A tryptophan at the edge of a helix, beside a loop bearing an aspartate and an arginine, marks this otherwise mostly helical site. The target is a chorismate mutase domain-containing protein from Armatimonadota, possibly just one domain of it. All structures and binding effects here are computed rather than measured, and may be mistaken.

Target: MTRLGHLLTLFAALGLLAATLSAQPDPNAAKSTEIELKARKLDLLNHLLPLLLKKDQINAILSGIEQCRAKEKEIETREANEMRAFETRIDQAIEAGIDKGAIPPVELLKELNTLFRGFAMRRVAVRAENAEKLVEVLKSKLDSGQQAAASNSVDVKTWDSRLDPEKMELDEKLTVFVQAILLDRATYDVLIKMAAKAG

Starting minibinder, 75 residues: MKKERLKKLLISAADNDEDVDKALESFKNERDRILFLILIKSIKANGITSEVIDENGDEDVEYIVEQFGFEFIDE

Computed backbone of the complex, before any changes:
């Protein structure tokens, strides 16, 4: 590693904050990714526009999504703090391995494995809570016609072929709508733009 | 116990799609079946295996049962 390598790392970190909005390392792969995102947004509009949402309803849904993302970020922050507790031990084990051929301590590897497995399970629980939160927002903020439109917007069999829409009630169909549409990463940006034009 | 029942169903379904269908038969109502599908899809999306659920899942499965409840056909 040269001093130039360290400077590039520092500039990459600063540029990463700015570039998270627009970085495109391979023009053809980046263009394909951009078009796929636009196509996904078009599909999301196909599910969202027929609901005829008012601006205040869109803002309520956005607030619910923001709360879900804040919960996910809270978990990520806890995970980062737990990982930071291991950083010195990891660095020392890497250094000993490279410099002296020391095999990493089994205890450290077991502790890290337990840690990362715990992170994965915690995210499952949070995902389930976030879905319920958004269903509650839809039920409290949309009228009955809008709820019916949302519940019929997604073919539940495309979300999971085991589902039979004739055996499902409104809340269950809304849950699938939340999972398939509202929890999509691209939905927030679409709803922001819809809210700006609502009137 | 509901935690142990849900945990066993998640373990049985985590690695194998055919076992999801069988696990769904244990739930009394459609709300719980859909919630189980949400859990199992999230488990698979996060790369969680049946071993991870068995060894590391107790606290989170207990939390899920407490937050959502579940009604099983038997017991």
């Amino acid at each position: 590693m040269t001093r130039l390598g360290h400077l590039l790392t520092l500039f990459a970190a600063l540029g990463l904050l700015a570039a998270t909005l627009s970085a495109q390392p391979d023009p053809n792969a980046a263009k394909s990714t951009e078009i796929e995102l636009k196509a996904r947004k078009l599909d999301l509009l196909n599910h969202l526009l027929p609901l005829l949402l008012k601006k205040d309803q869109i803002n309520a849904i956005l607030s619910g999504i923001e709360q879900c993302r804040a919960k996910e970020k809270e978990i990520e922050t806890r995970e980062a703090n737990e990982m930071r507790a291991f950083e010195t031990r990891i660095d020392q084990a890497i250094e000993a391995g490279i410099d002296k051929g020391a095999i990493p301590p089994v205890e450290l590897l077991k502790e890290l494995n337990t840690l990362f497995r715990g992170f994965a399970m915690r995210r499952v629980a949070v995902r389930a809570e976030n879905a319920e939160k958004l269903v509650e927002v839809l039920k409290s903020k949309l009228d009955s016609g809008q709820q019916a439109a949302a519940s019929n917007s997604v073919d539940v069999k495309t979300w999971d072929s085991r589902l039979d829409p004739e055996k499902m009630e409104l809340d269950e169909k809304l849950t699938v709508f939340v999972q398939a549409i509202l929890l999509d990463r691209a939905t927030y940006d679409v709803l922001i733009k819809m809210a700006a034009k609502a009137g | 116990m509901k935690k142990e029942r849900l945990k066993k169903l998640l373990i049985s379904a985590a690695d194998n799609d055919e076992d999801v269908d069988k696990a769904l038969e244990s739930f009394k109502n459609e709300r719980d079946r859909i919630l189980f599908l949400i859990l199992i899809k999230s488990i698979k999306a996060n790369g969680i295996t049946s071993e991870v659920i068995d060894e590391n899942g107790d606290e989170d499965v207990e939390y899920i049962v407490e937050q959502f409840g579940f009604e099983f056909i038997d017991e």

The binder's helix 2 meets target R162, helix 3 runs past target E172, W159 and V124, and helix 4 lies along target R117 to E132. Each mutant is built on and compared with the reference, the best design so far.

The first mutant has L to N at position 39 and S to G at position 42, both in helix 3. The modelled interface deteriorates sharply. Binder N39 settles against target V124, but G42 only grazes it, and helix 4 loses its salt bridges to target R117. Glycine may also loosen the helix.

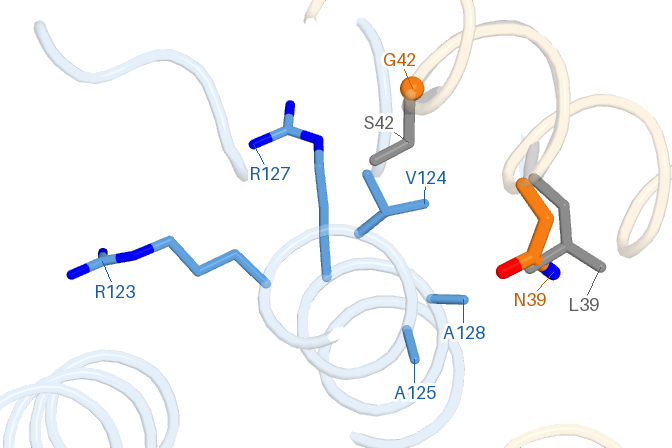
L to N at 39 and S to G at 42 near target V124 and A128, with old side chains gray, new ones orange and target residues blue. In every panel, a dashed line is a polar contact in that particular model; only those that persist from model to model count as bonds in the text.

With K to Y at position 41 and E to Y at position 55, the modelled interface deteriorates. Binder Y41 keeps the hydrogen bond to the target W159 backbone but trades a salt bridge with D160 for a hydrogen bond. Y55 lets go of target R117. Either lost charge pair could be responsible.

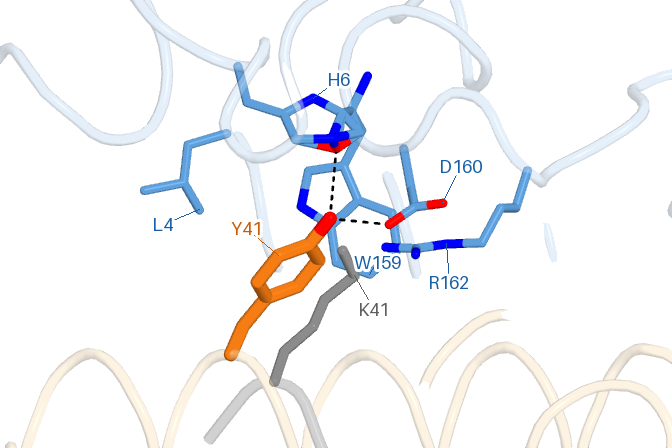
K to Y at 41, with target W159 and D160.

Next come L to K at position 39 and E to Q at position 51, and the modelled interface deteriorates greatly. Lysine, like leucine, only brushes target V124 and A128. Neutral Q51 gives up the salt bridge to target R117, the more visible loss.

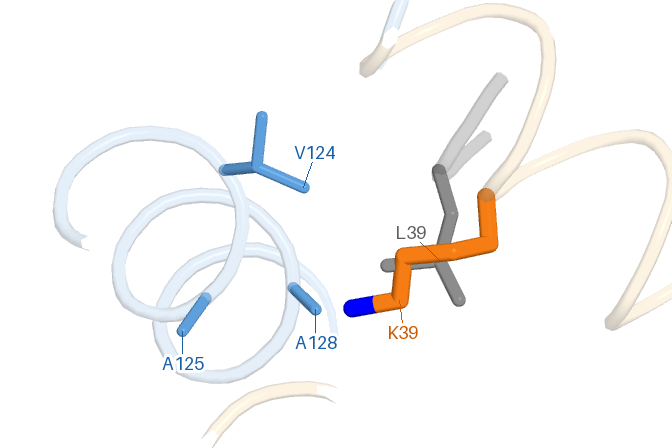
L to K at 39, with target V124 and A128.

Pairing I to L at position 43 with V to M at position 61 makes the modelled interface deteriorate steeply. Binder L43 adds target M121 to its contact with V124, while M61 remains peripheral. Binder E51 and N56 lose polar bonds to target R117, so a small repacking may disturb helix 4.

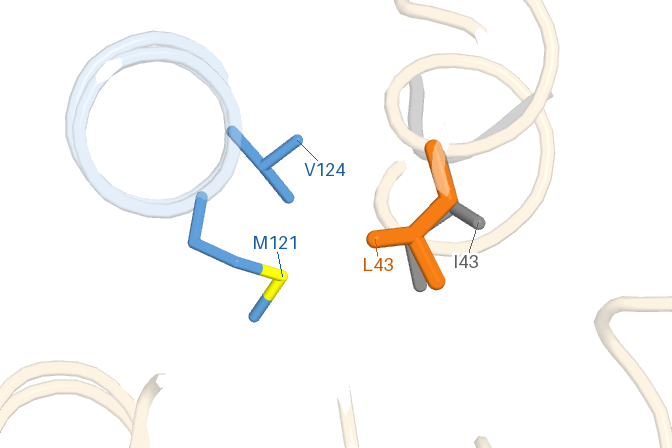
I to L at 43, with target M121 and V124.

The following mutant carries I to V at position 38 and D to A at position 60. The modelled interface improves, and both edits enter the reference. Binder V38 still rests on target W159 and Q179. A60 leaves target R122 but stays on M121, a nonpolar neighbour that plausibly suits alanine better than a carboxylate.

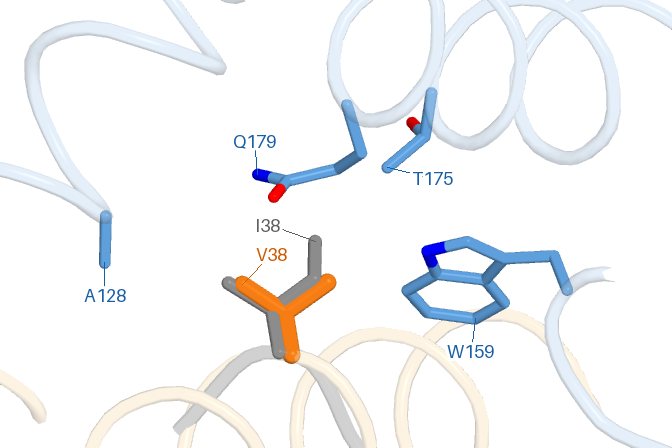
I to V at 38, with target W159 and Q179.

After E to D at position 51 and F to Y at position 68, the modelled interface deteriorates. Binder D51 keeps the salt bridge to target R117 and adds a backbone hydrogen bond. Y68 hydrogen-bonds to target E132 but leaves A128, and the new polar bonds may not repay that lost packing.

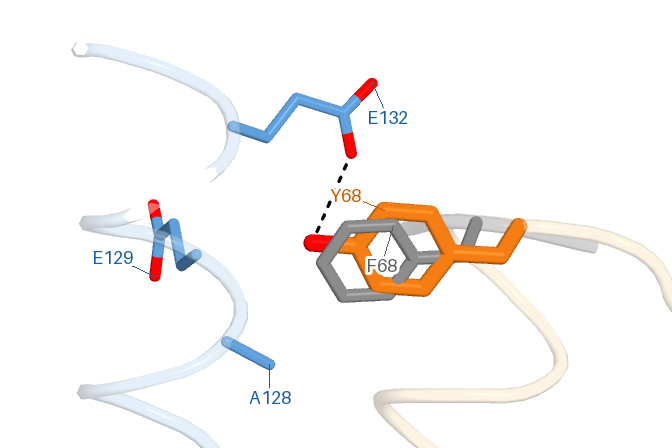
F to Y at 68, with target A128 and E132.

L to F at position 37 joins F to V at position 68, and the modelled interface deteriorates. The bulkier F37 reaches target R162, while binder R31 loses target E172 and I34 loses M168, suggesting that helix 3 shifts. The short V68 exchanges target A128 and E132 for E129.

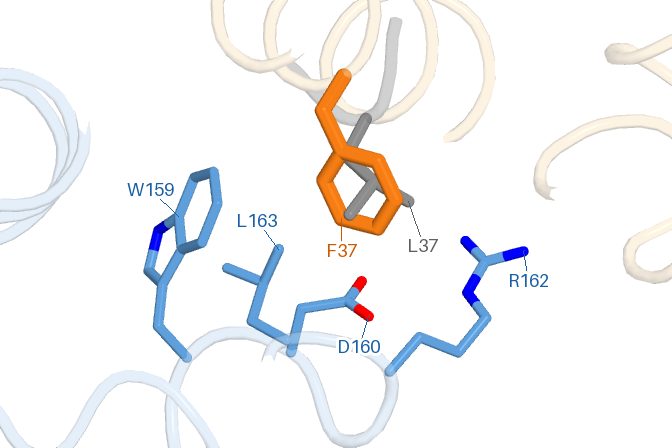
L to F at 37, with target W159, D160, R162 and L163.

With R to Q at position 33 and Y to R at position 63, the modelled interface improves, and this mutant becomes the reference. Position 33 has no lasting target contact either way. In helix 4, R63 replaces a hydrogen bond to target E129 with a salt bridge and lies against A125, which probably outweighs the like charge of nearby target K71.

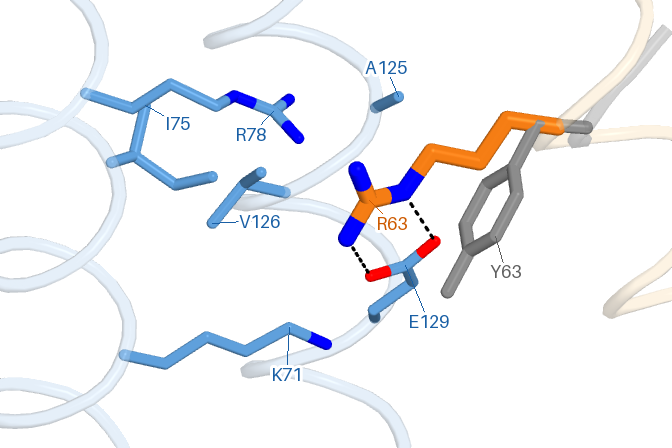
Y to R at 63, with target K71, A125 and E129.

I to R at position 34 comes with N to T at position 46. Here the modelled interface deteriorates severely. Binder R34 retains its packing and gains a salt bridge to target E172, while T46 just skims V124. Binder D17 loses its backbone hydrogen bond to target R162. Confining a long, charged side chain beside target L163 and M168 may be costly.

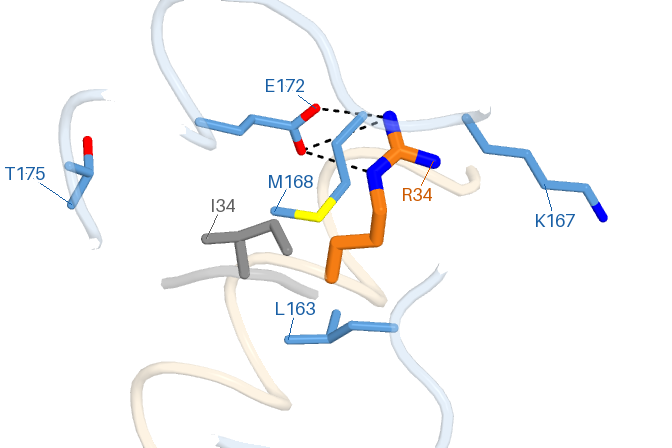
I to R at 34, with target L163, M168 and E172.

Under L to Q at position 24 and R to L at position 63, the modelled interface deteriorates. Position 24 stays at the fringe of target R162. Leucine at 63 loses both target A125 and E129, consistent with this position needing a long side chain with a polar tip.

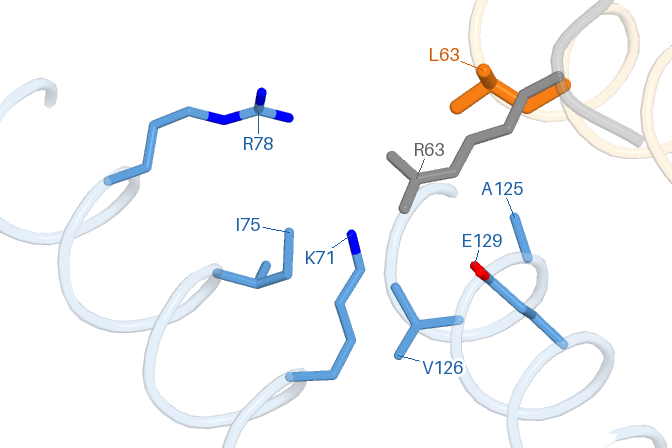
R to L at 63, with target A125 and E129.

The next edits are D to Y at position 21 and G to M at position 57. The modelled interface deteriorates so far that no reliable pose emerges. Tyrosine cannot reproduce the salt bridge from binder D21 to target R162, and methionine may crowd the spot where glycine sat near target M121.

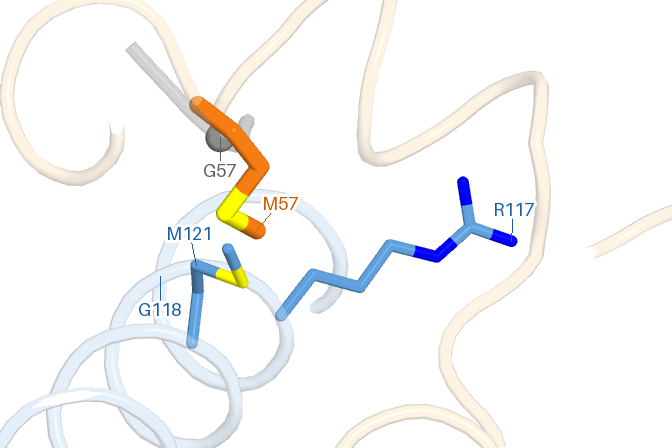
G to M at 57, with target R117, G118 and M121.

For L to A at position 37 with E to Q at position 59, the modelled interface deteriorates drastically, leaving the binder's placement uncertain. Alanine is probably too small to cover target W159, D160 and L163 as leucine does. Glutamine also removes the charge that pairs with target R122.

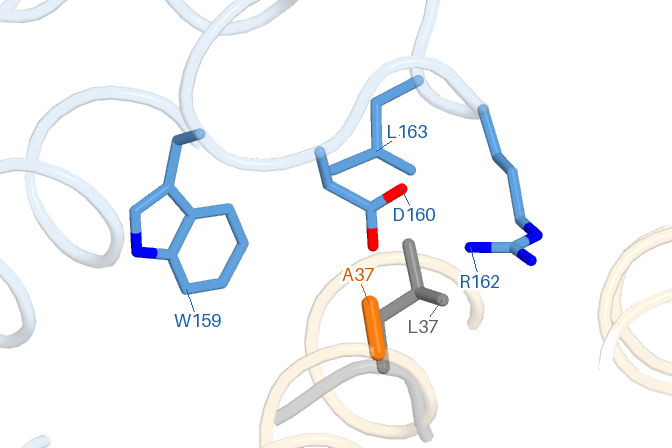
L to A at 37, with target W159, D160 and L163.

E to I at position 30 and A to E at position 45 leave the modelled interface essentially unchanged, so the reference stays. Binder I30 sits against target K167 and E172, removing a like-charge encounter, and E45 hardly reaches target R127. Binder I34 slips off target L163, perhaps offsetting any gain.

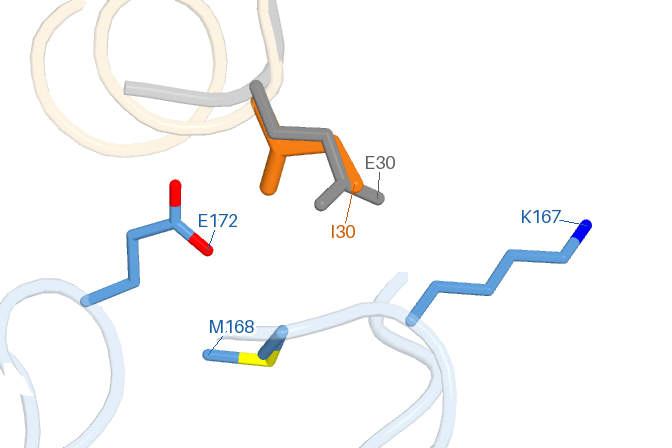
E to I at 30, with target K167 and E172.

Another mutant combines S to V at position 42 with E to Q at position 51. The modelled interface deteriorates heavily, with no dependable pose. Branched valine may not fit where serine meets target V124, and Q51 again removes a charge facing target R117.

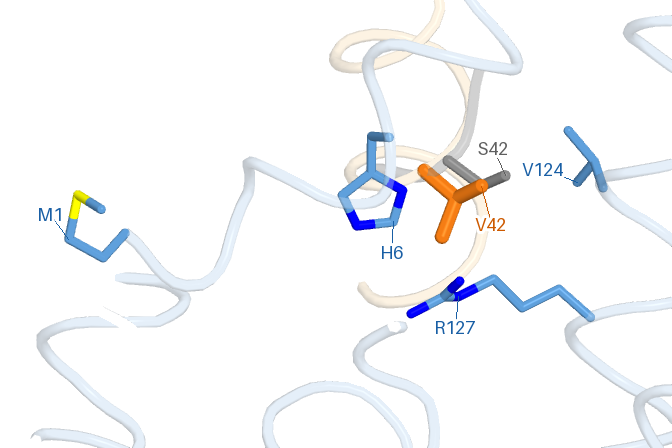
S to V at 42, with target V124 and R127.

With V to I at position 20 and K to I at position 41, the modelled interface deteriorates dramatically and the binder cannot be placed with confidence. Position 20 grows slightly beside target R162. The likelier cause is position 41, where isoleucine lacks the amine that engages the target W159 backbone and D160.

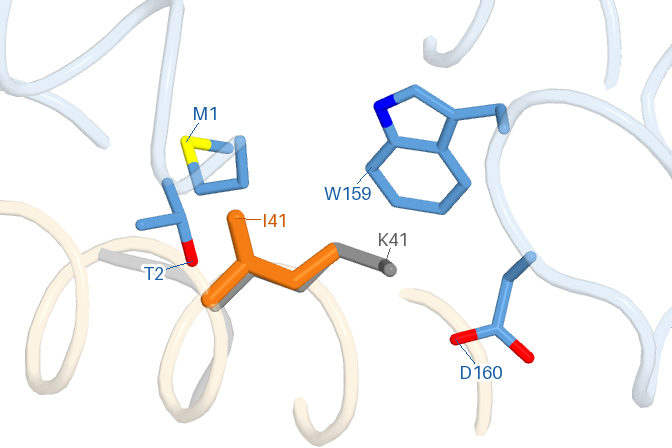
K to I at 41, laid onto the earlier design's pose, with target W159 and D160.

I to V at position 34 accompanies N to L at position 46, and the modelled interface improves. Both edits are kept. Binder V34 leaves target L163 and M168, holds E172 and picks up T175. Where asparagine had no stable contact, L46 lies on target R123 and R127, probably along their hydrocarbon stems. Binder V38 also gains target A128, and L39 gains V124.

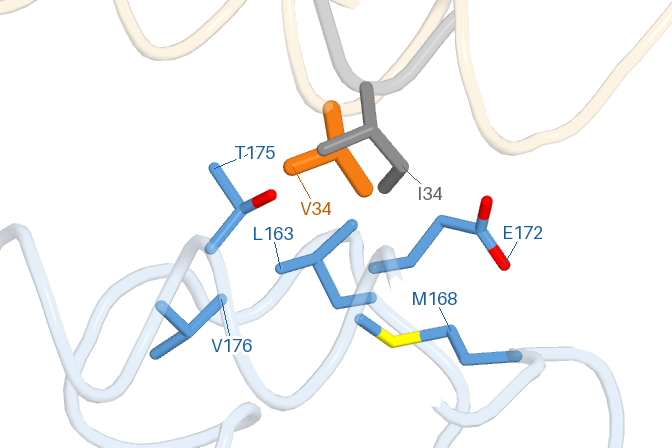
I to V at 34, with target L163, M168, E172 and T175.

This last mutant is the best overall, with a confidently modelled interface that is far better than the starting one.

Final design: MKKERLKKLLISAADNDEDVDKALESFKNERDQVLFLVLIKSIKALGITSEVIDENGDEAVERIVEQFGFEFIDE

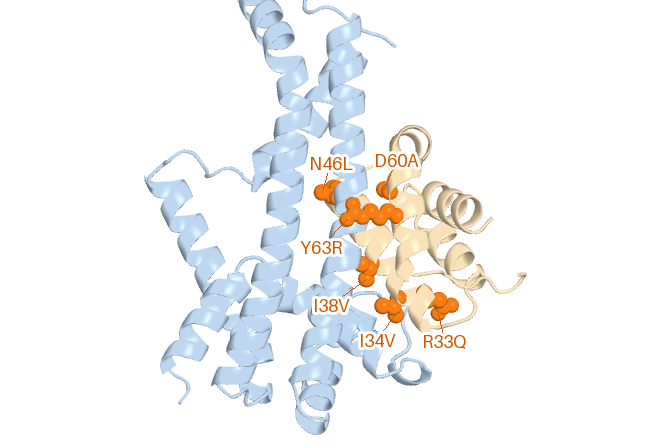
The final complex, with the target pale blue, the binder pale orange and side chains that differ from the start as orange spheres.

Because the edits come in pairs, preferences at single positions remain inferences. The predictions favor a nonpolar middle on helix 3: valine at binder positions 34 and 38, leucine at 37 against target W159 and L163, and leucine at 46 across target R123 and R127. Near target V124 they favor keeping binder L39, S42 and I43. On helix 4, small A60 suits target M121, and F68 covers target A128.

Around this packing, the predictions favor complementary charges: binder D17 and D21 for target R162, K41 for target D160, acidic residues for target R117, and R63 for target E129. Binder E55 holds R117 in the final model, though every mutant that replaces E51 also fares worse. The predictions argue against removing these charges, resizing positions 37 or 42, adding bulk at 57, or placing arginine at 34, even when a new salt bridge forms.